The target is a CBS domain protein from Salinisphaera.

Target sequence: MSNATRARVADIMTRGVLSLRDDQTLFEVRELMGEHQIRNVPILDDTGRPIGLATQKNVLREVLTVTDQHGYAQLDHHLAQIPLSQVLEPDFNTVSSDTPLVEAGRLLLNYRQVSLPVVDDGTLVGILSLVDYVRVFVDRLEAEELSLA

Starting binder sequence: MSASLEPIRNDAGRPGVVLKIERGRKPRYAQIISDDPEELRENAMQALEFFDEETRAAVERLFAQ

The predicted pose of the binder on its target:
């Protein structure tokens, strides 16, 4: 209980995070999300700073907009014409690697953001997601089964 | 497929790498900040967990240089 309160984002976050750059396209982010079942993709500038977040919900919304405008024919071509810089959400929540897990967990619960980029000194160092919390909780339950059985 | 590592430093001057993986004209990036070469390799390979073996092997060779 108290150990969970003292735990930090760095203790459970995913390191080595896949990302894209803002001159890449809506087609590319949709493909990346589908290939790896990723719901949120940080968008970085040339220096590794996160300048936006591509969310599955926002990407789907933009795809639907394109479909309404042009129909399904040649959808991939039309998506490839839309740079991420035009659809980027620059207002997104981040945490630091030192943020307490309780605080970061509250952000995930209170906002409709299923993952939080982890930023230290202006640079992306990881991503924290609901899956990370679930993984830790499942691991704890499995360890406790040895004591409860 | 091509893979490359580019050294970087964050605002505090801490070293790291940017891994670039490209098939066709679709680059993907992974950024790792660490001064420990083994940590760089481990986190890069974690980012590639679901990539094919050809890609993972190519990146392993980059860290072996």
């Amino acid at each position: 209980m108290s150990n969970a309160t003292r735990a930090r984002v760095a203790d459970i976050m995913t390191r080595g995070v896949l990302s894209l750059r803002d001159d890449q396209t809506l087609f590319e982010v949709r493909e990346l999300m589908g290939e790896h079942q990723i719901r949120n993709v940080p968008i970085l500038d040339d220096t590794g700073r996160p300048i936006g977040l591509a969310t599955q919900k926002n990407v789907l919304r933009e795809v639907l907009t394109v479909t309404d405008q042009h129909g399904y024919a040649q959808l991939d071509h039309h998506l490839a014409q839309i740079p991420l810089s035009q659809v980027l959400e620059p207002d997104f929540n981040t945490v630091s690697s030192d943020t307490p897990l309780v605080e970061a967990g509250r952000l995930l619960l209170n906002y409709r953001q299923v993952s939080l980029p982890v930023v230290d000194d202006g640079t992306l160092v990881g991503i924290l997601s609901l899956v990370d919390y679930v993984r830790v909780f499942v691991d704890r339950l499995e360890a406790e089964e040895l004591s409860l059985a | 497929m091509s893979a490359s590592l580019e050294p970087i430093r964050n605002d505090a001057g801490r070293p790291g790498v940017v891994l670039k993986i490209e098939r066709g004209r679709k680059p993907r990036y992974a950024q790792i900040i660490s001064d420990d070469p083994e940590e760089l390799r481990e986190n890069a390979m974690q980012a590639l967990e679901f990539f094919d073996e050809e890609t993972r092997a190519a990146v392993e060779r980059l860290f072996a240089q």

All structures and outcomes here are computed rather than measured, so real binding may differ.

## Mutant 1: positions 30, 33 and 51

Problem: With the starting binder as the template, what does A30->L/I33->A/F51->L do?

Solution: It comes out far behind in the prediction, with no reliable placement on the target. In the template's third strand, A30 grazes target V17 and I33 rests on target T123 and V125, while loop residue F51 meets target L18 and H36. Shrinking I33 and F51 may remove useful hydrophobic contact, but no mutation is tested separately.

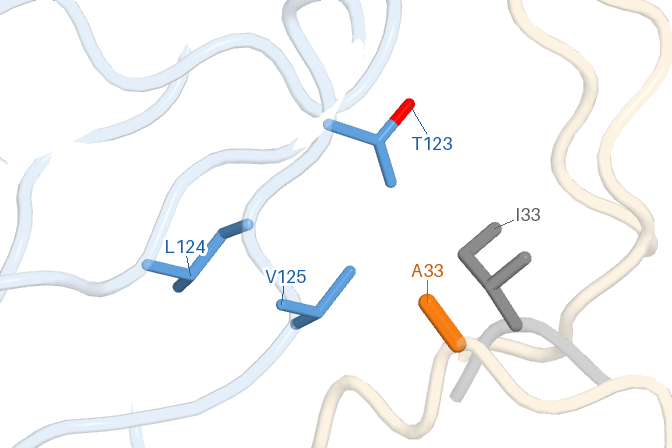
Binder I33->A beside target T123, L124 and V125, with the old side chain gray, the new one orange and target residues blue. Here and below, any dashes link polar atoms that lie close in one sampled model; the text goes by what most predictions agree on, which may be fewer bonds.

## Mutant 2: positions 28, 32 and 50

Problem: How does the binder fare with R28->K/I32->K/F50->Y?

Solution: These mutations are predicted to diminish binding greatly. Template R28 lies against target L32 and forms a salt bridge with E35. Binder F50 only brushes target H36, and binder I32 makes no consistent contact, so a charge at 32 might act through the fold. The mutant's position is too uncertain to separate these effects.

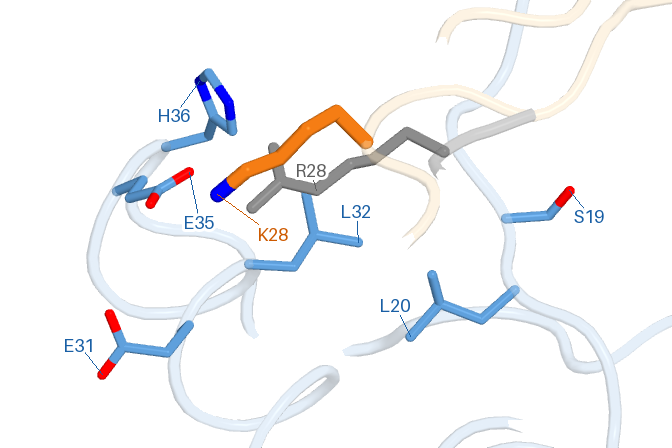
Binder R28->K, overlaid on the template's pose, near target L32 and E35.

## Mutant 3: position 31

Problem: What follows from Q31->E alone, in the binder's third strand?

Solution: Predicted binding drops sharply, and no convincing complex emerges. Binder Q31 hydrogen-bonds to the backbone of target G48 and L124. Glutamate has a similar shape but is charged and lacks the amide's hydrogen-bond donor, which this site probably needs.

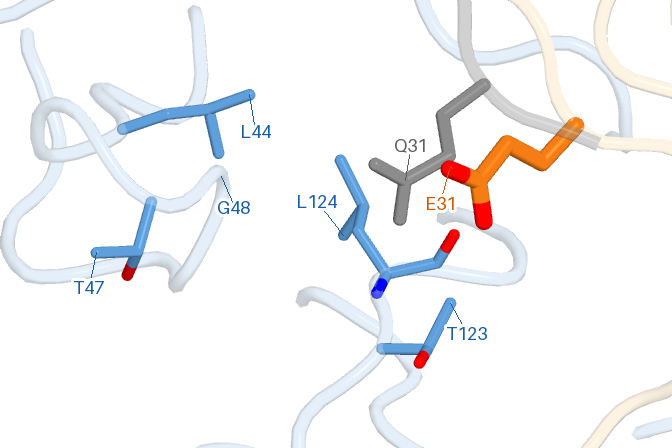
Binder Q31->E among target L44, G48 and L124.

## Mutant 4: position 28

Problem: How does R28->N, on the same strand, compare with the template?

Solution: It comes out behind in the prediction, its placement unresolved. Asparagine is short and neutral, so it probably replaces neither arginine's contact with target L32 nor its salt bridge to target E35.

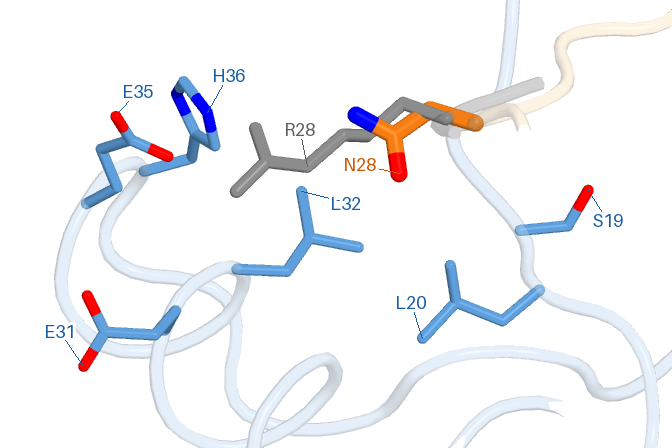
Binder R28->N near target L20, L32 and E35.

## Mutant 5: positions 26, 43 and 47

Problem: What happens with K26->V/N43->A/A47->Y, spanning the binder's third strand and first helix?

Solution: The mutant falls far behind in the prediction and finds no dependable orientation. Template K26 skims target F27, E28 and E31, while the helix sets N43 against target R15 and A47 against target G16. Tyrosine may be too bulky so near the target backbone, though the other mutations could contribute.

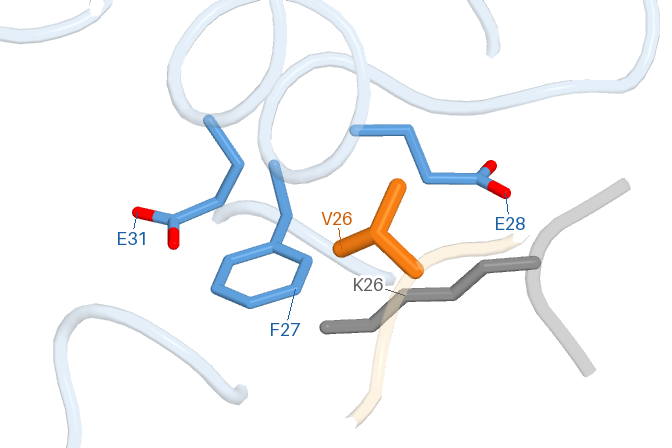
Binder K26->V beside target F27, E28 and E31.

## Mutant 6: positions 27, 33 and 43

Problem: What is the effect of P27->S/I33->G/N43->T on the binder?

Solution: It is predicted to diminish binding severely, leaving the complex ill defined. Template P27 makes a backbone hydrogen bond to target Q24, I33 covers target T123 and V125, and N43 meets target R15. Glycine removes the side chain at 33 and may loosen the strand, a plausible but unproven cause.

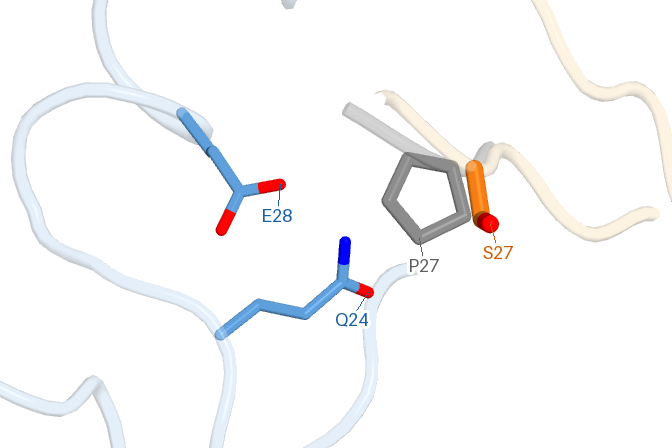
Binder P27->S beside target Q24 and E28.

## Mutant 7: position 50

Problem: What does F50->G do in a binder loop?

Solution: It comes out ahead in the prediction and becomes the template. Both residues make only glancing contact with target H36, so the contacts do not explain the gain. Less bulk or a freer backbone may help the loop settle.

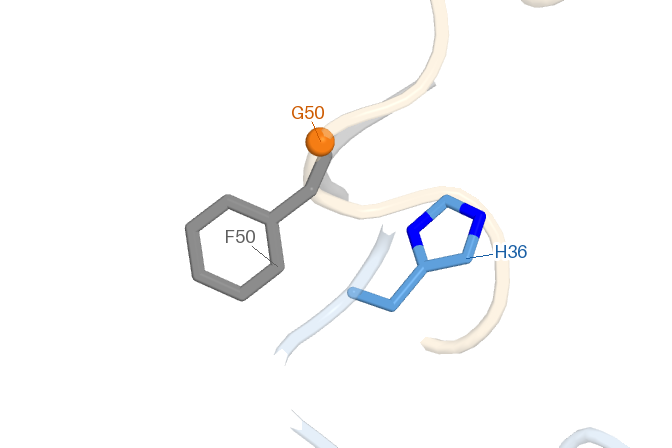
Binder F50->G beside target H36.

## Mutant 8: positions 11, 30 and 32

Problem: How does the new template respond to D11->K/A30->T/I32->V?

Solution: Predicted binding is greatly diminished, with no trustworthy placement. Binder D11 forms a salt bridge with target R49 and touches D121, and lysine could repel that arginine. Binder A30 and I32 only graze target V17 and G16, respectively, but their mutations may also matter.

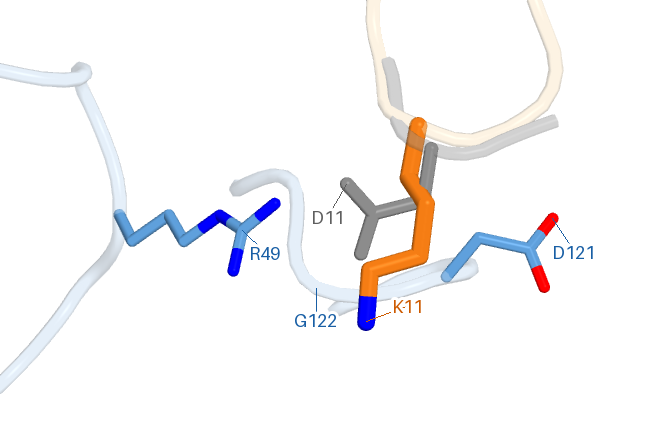
Binder D11->K near target R49 and D121.

## Mutant 9: positions 10, 28 and 31

Problem: Where does N10->V/R28->K/Q31->V leave the binder?

Solution: It lands far behind in the prediction, without a clear binding mode. Template N10 leans on target D121 and T123, and R28 engages target L32 and E35. Valine at 31 cannot reproduce glutamine's side-chain hydrogen bonds to target G48 and L124, a likely contributor given the result of Q31->E.

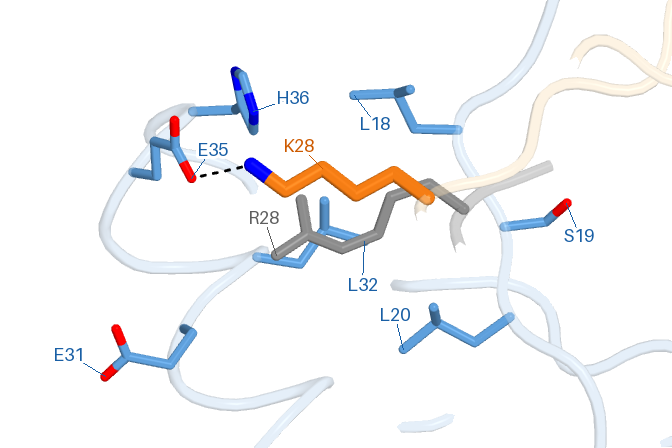
Binder R28->K near target L32, E35 and H36.

## Mutant 10: positions 10, 12 and 27

Problem: Does N10->D/A12->S/P27->E alter the binder's standing?

Solution: It comes out about level in the prediction and is not kept. Binder S12 hydrogen-bonds to target D121, while D10 and D11 stop resting on that residue. The backbone of binder E27 bonds to target E28 as well as Q24. Salt bridges also appear from binder R14 to target D120 and binder K26 to target E35. These polar gains may merely offset lost packing and the cost of displacing water.

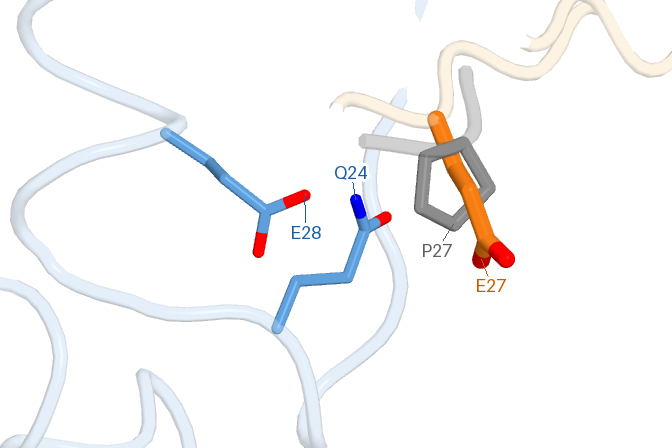
Binder P27->E beside target Q24 and E28.

## Mutant 11: position 27

Problem: What does P27->A do by itself in the binder's third strand?

Solution: Predicted binding is essentially unchanged, and the template stays. The hydrogen bond to target Q24 uses the binder's backbone, so alanine preserves it. Binder K26 gains a salt bridge to target E35, and binder R28 a hydrogen bond to target H36, without evident benefit.

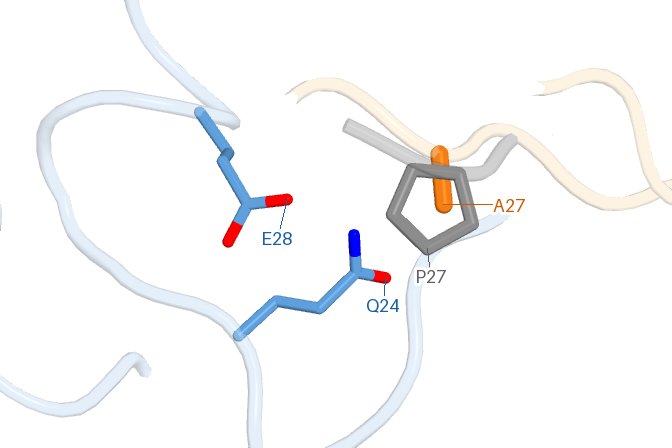
Binder P27->A beside target Q24 and E28.

## Mutant 12: positions 10, 11 and 29

Problem: How does a binder carrying N10->S/D11->P/Y29->F compare?

Solution: It roughly ties with the template in the prediction and is set aside. Binder F29 retains the backbone hydrogen bonds to target S19 and contact with L20 and R21, suggesting that the tyrosine hydroxyl is dispensable. Binder S10 still meets target T123. Binder P11 gives up the salt bridge to target R49, perhaps offset by a new one between binder R14 and target D120.

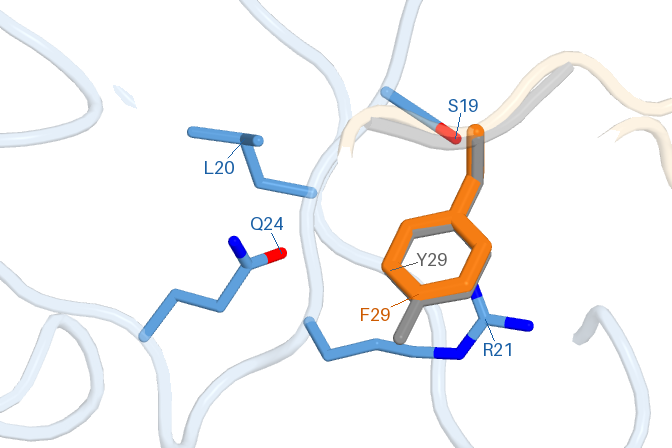
Binder Y29->F alongside target S19, L20 and R21.

## Mutant 13: position 18

Problem: What comes of V18->L in the binder's second strand?

Solution: This mutation is predicted to boost binding and joins the template. Leucine, like valine, hardly reaches target R21. Elsewhere, binder A47 gains a backbone-to-backbone hydrogen bond with target G16 and contact with target L18, while binder P27 settles against target Q24. The benefit seems indirect, perhaps a shift in how the binder sits.

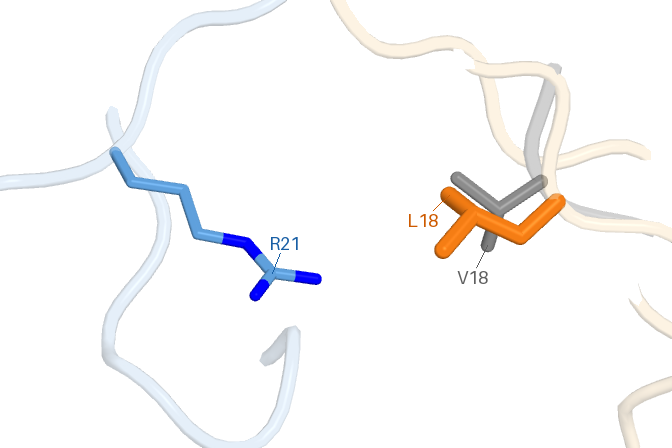
Binder V18->L near target R21.

## Mutant 14: positions 27, 28 and 43

Problem: What happens when this template receives P27->A/R28->Y/N43->Q?

Solution: The mutant comes out ahead in the prediction, and all three mutations carry forward. Binder Y28 lies against target L20 and L32, a hydrophobic surface suited to an aromatic ring, while binder K26 takes over the salt bridge to target E35. Binder A27 keeps the backbone bond to target Q24, and Q43 stays on target R15. Binder Y29 and Q31 gain contact with target L20 and L44, respectively. Tyrosine is an appealing explanation, since P27->A was neutral earlier, but its contribution is not isolated.

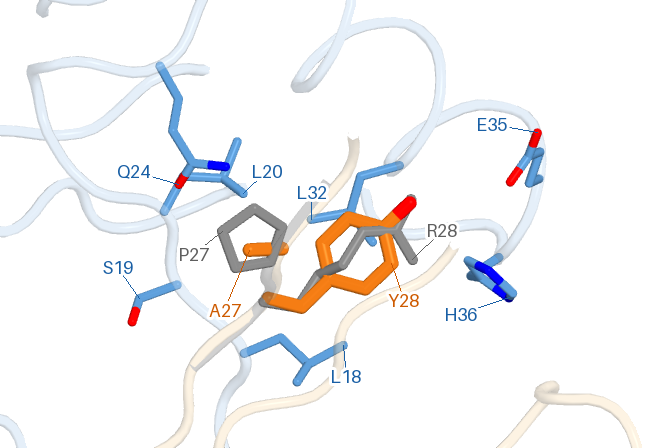
Binder R28->Y and P27->A with target L20, Q24, L32 and E35.

## Mutant 15: position 10

Problem: How does N10->Y fare in the binder's first strand?

Solution: It is predicted to diminish binding. Tyrosine leaves target D121 for T47, G48 and T123. Binder D11 and A12 also lose their hold on target D121, including the backbone hydrogen bond from D11. That loss apparently outweighs gains elsewhere, such as a salt bridge from binder E39 to target R15.

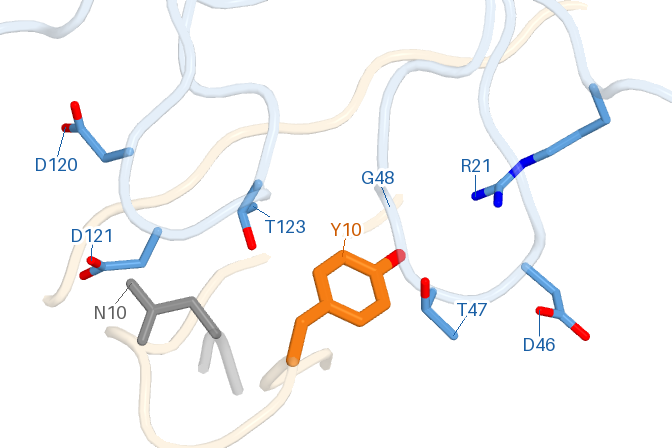
Binder N10->Y among target T47, G48, D121 and T123.

## Mutant 16: position 23

Problem: What does R23->K do in the binder's second strand?

Solution: The prediction hardly moves, so the template keeps R23. Arginine only brushes target H36, and lysine makes no lasting contact. Exchanging positive residues at the interface's edge seems to matter little here.

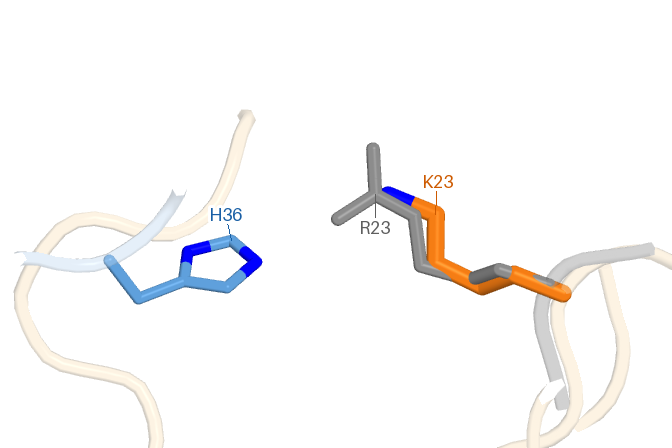
Binder R23->K near target H36.

## Mutant 17: positions 27, 43 and 50

Problem: How does the binder respond to A27->P/Q43->D/G50->F?

Solution: It comes out far behind in the prediction. Binder P27 still bonds to target Q24, D43 touches target R15, and F50 now presses on target H36 and Q37. However, binder Y29 loses target L20, and binder Q31 loses target L44 and its hydrogen bond to L124. The restored phenylalanine may displace the binder, consistent with the earlier gain from F50->G, though the blame could be shared.

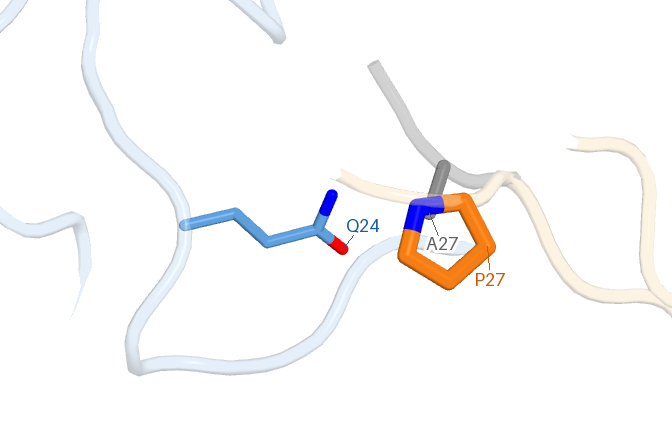
Binder A27->P beside target Q24.

## Mutant 18: positions 12, 27 and 30

Problem: What results from A12->G/A27->K/A30->I in the binder?

Solution: Together they are predicted to diminish binding markedly. Binder K27 keeps the backbone bond to target Q24, but G12 scarcely reaches target D121. Binder I30 now contacts target G16 and L18, while binder A47 loses its hydrogen bond to the former and its contact with the latter. Binder Y28 also leaves target L20. Isoleucine may wedge the helix away, although it is not tested alone.

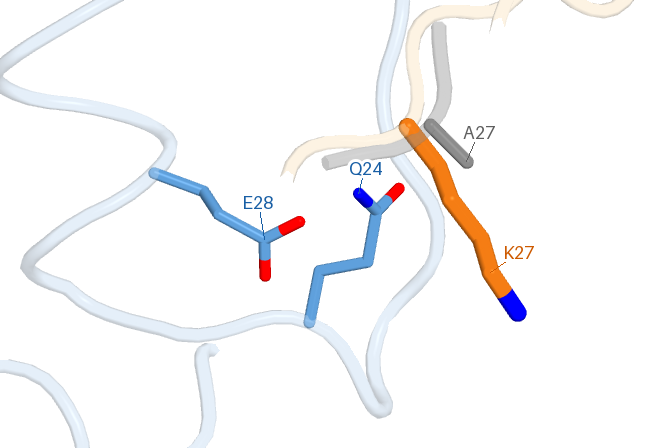
Binder A27->K beside target Q24 and E28.

## What this target wants

The best design overall is mutant 14, which carries V18->L/P27->A/R28->Y/N43->Q/F50->G and comes out far ahead of the start in the prediction, with a confidently modelled interface.

Final sequence: MSASLEPIRNDAGRPGVLLKIERGRKAYYAQIISDDPEELREQAMQALEGFDEETRAAVERLFAQ

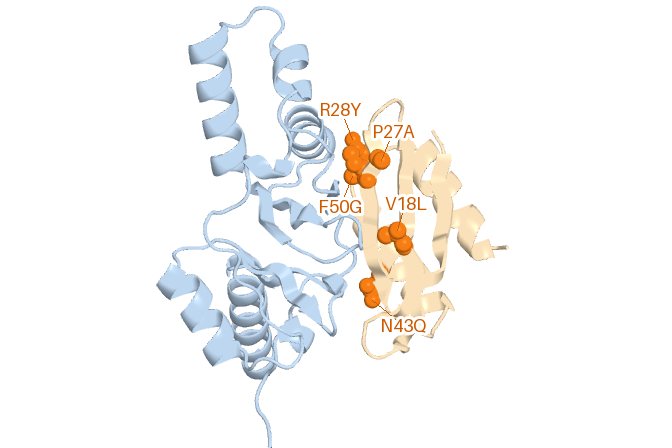
The whole final complex, with the target pale blue, the binder pale orange and side chains that differ from the start as orange spheres.

The predictions favor an interface built on the binder's third strand. Glutamine at 31 hydrogen-bonds to the backbone of target G48 and L124, and an aromatic residue at 29 pairs its backbone with target S19 while resting on L20 and R21. Tyrosine at 28 covers target L20 and L32, lysine at 26 pairs with target E35, and isoleucine at 33 meets target T123. Position 27 reaches target Q24 through its backbone and tolerates several side chains.

Around that strand, the favored binder keeps residues 10 to 12 close to target D121, Q43 on target R15, a small A47 against target G16, and an aromatic F51 on target L18 and H36. Leucine at binder position 18 and glycine at 50 each boost predicted binding despite little direct contact.

The predictions argue against glutamate at 31, asparagine at 28, tyrosine at 10 and phenylalanine at 50. Less certainly, because the evidence comes from combined mutations, they also discourage enlarging binder positions 30 or 47, trimming 33, or placing a positive charge at 11.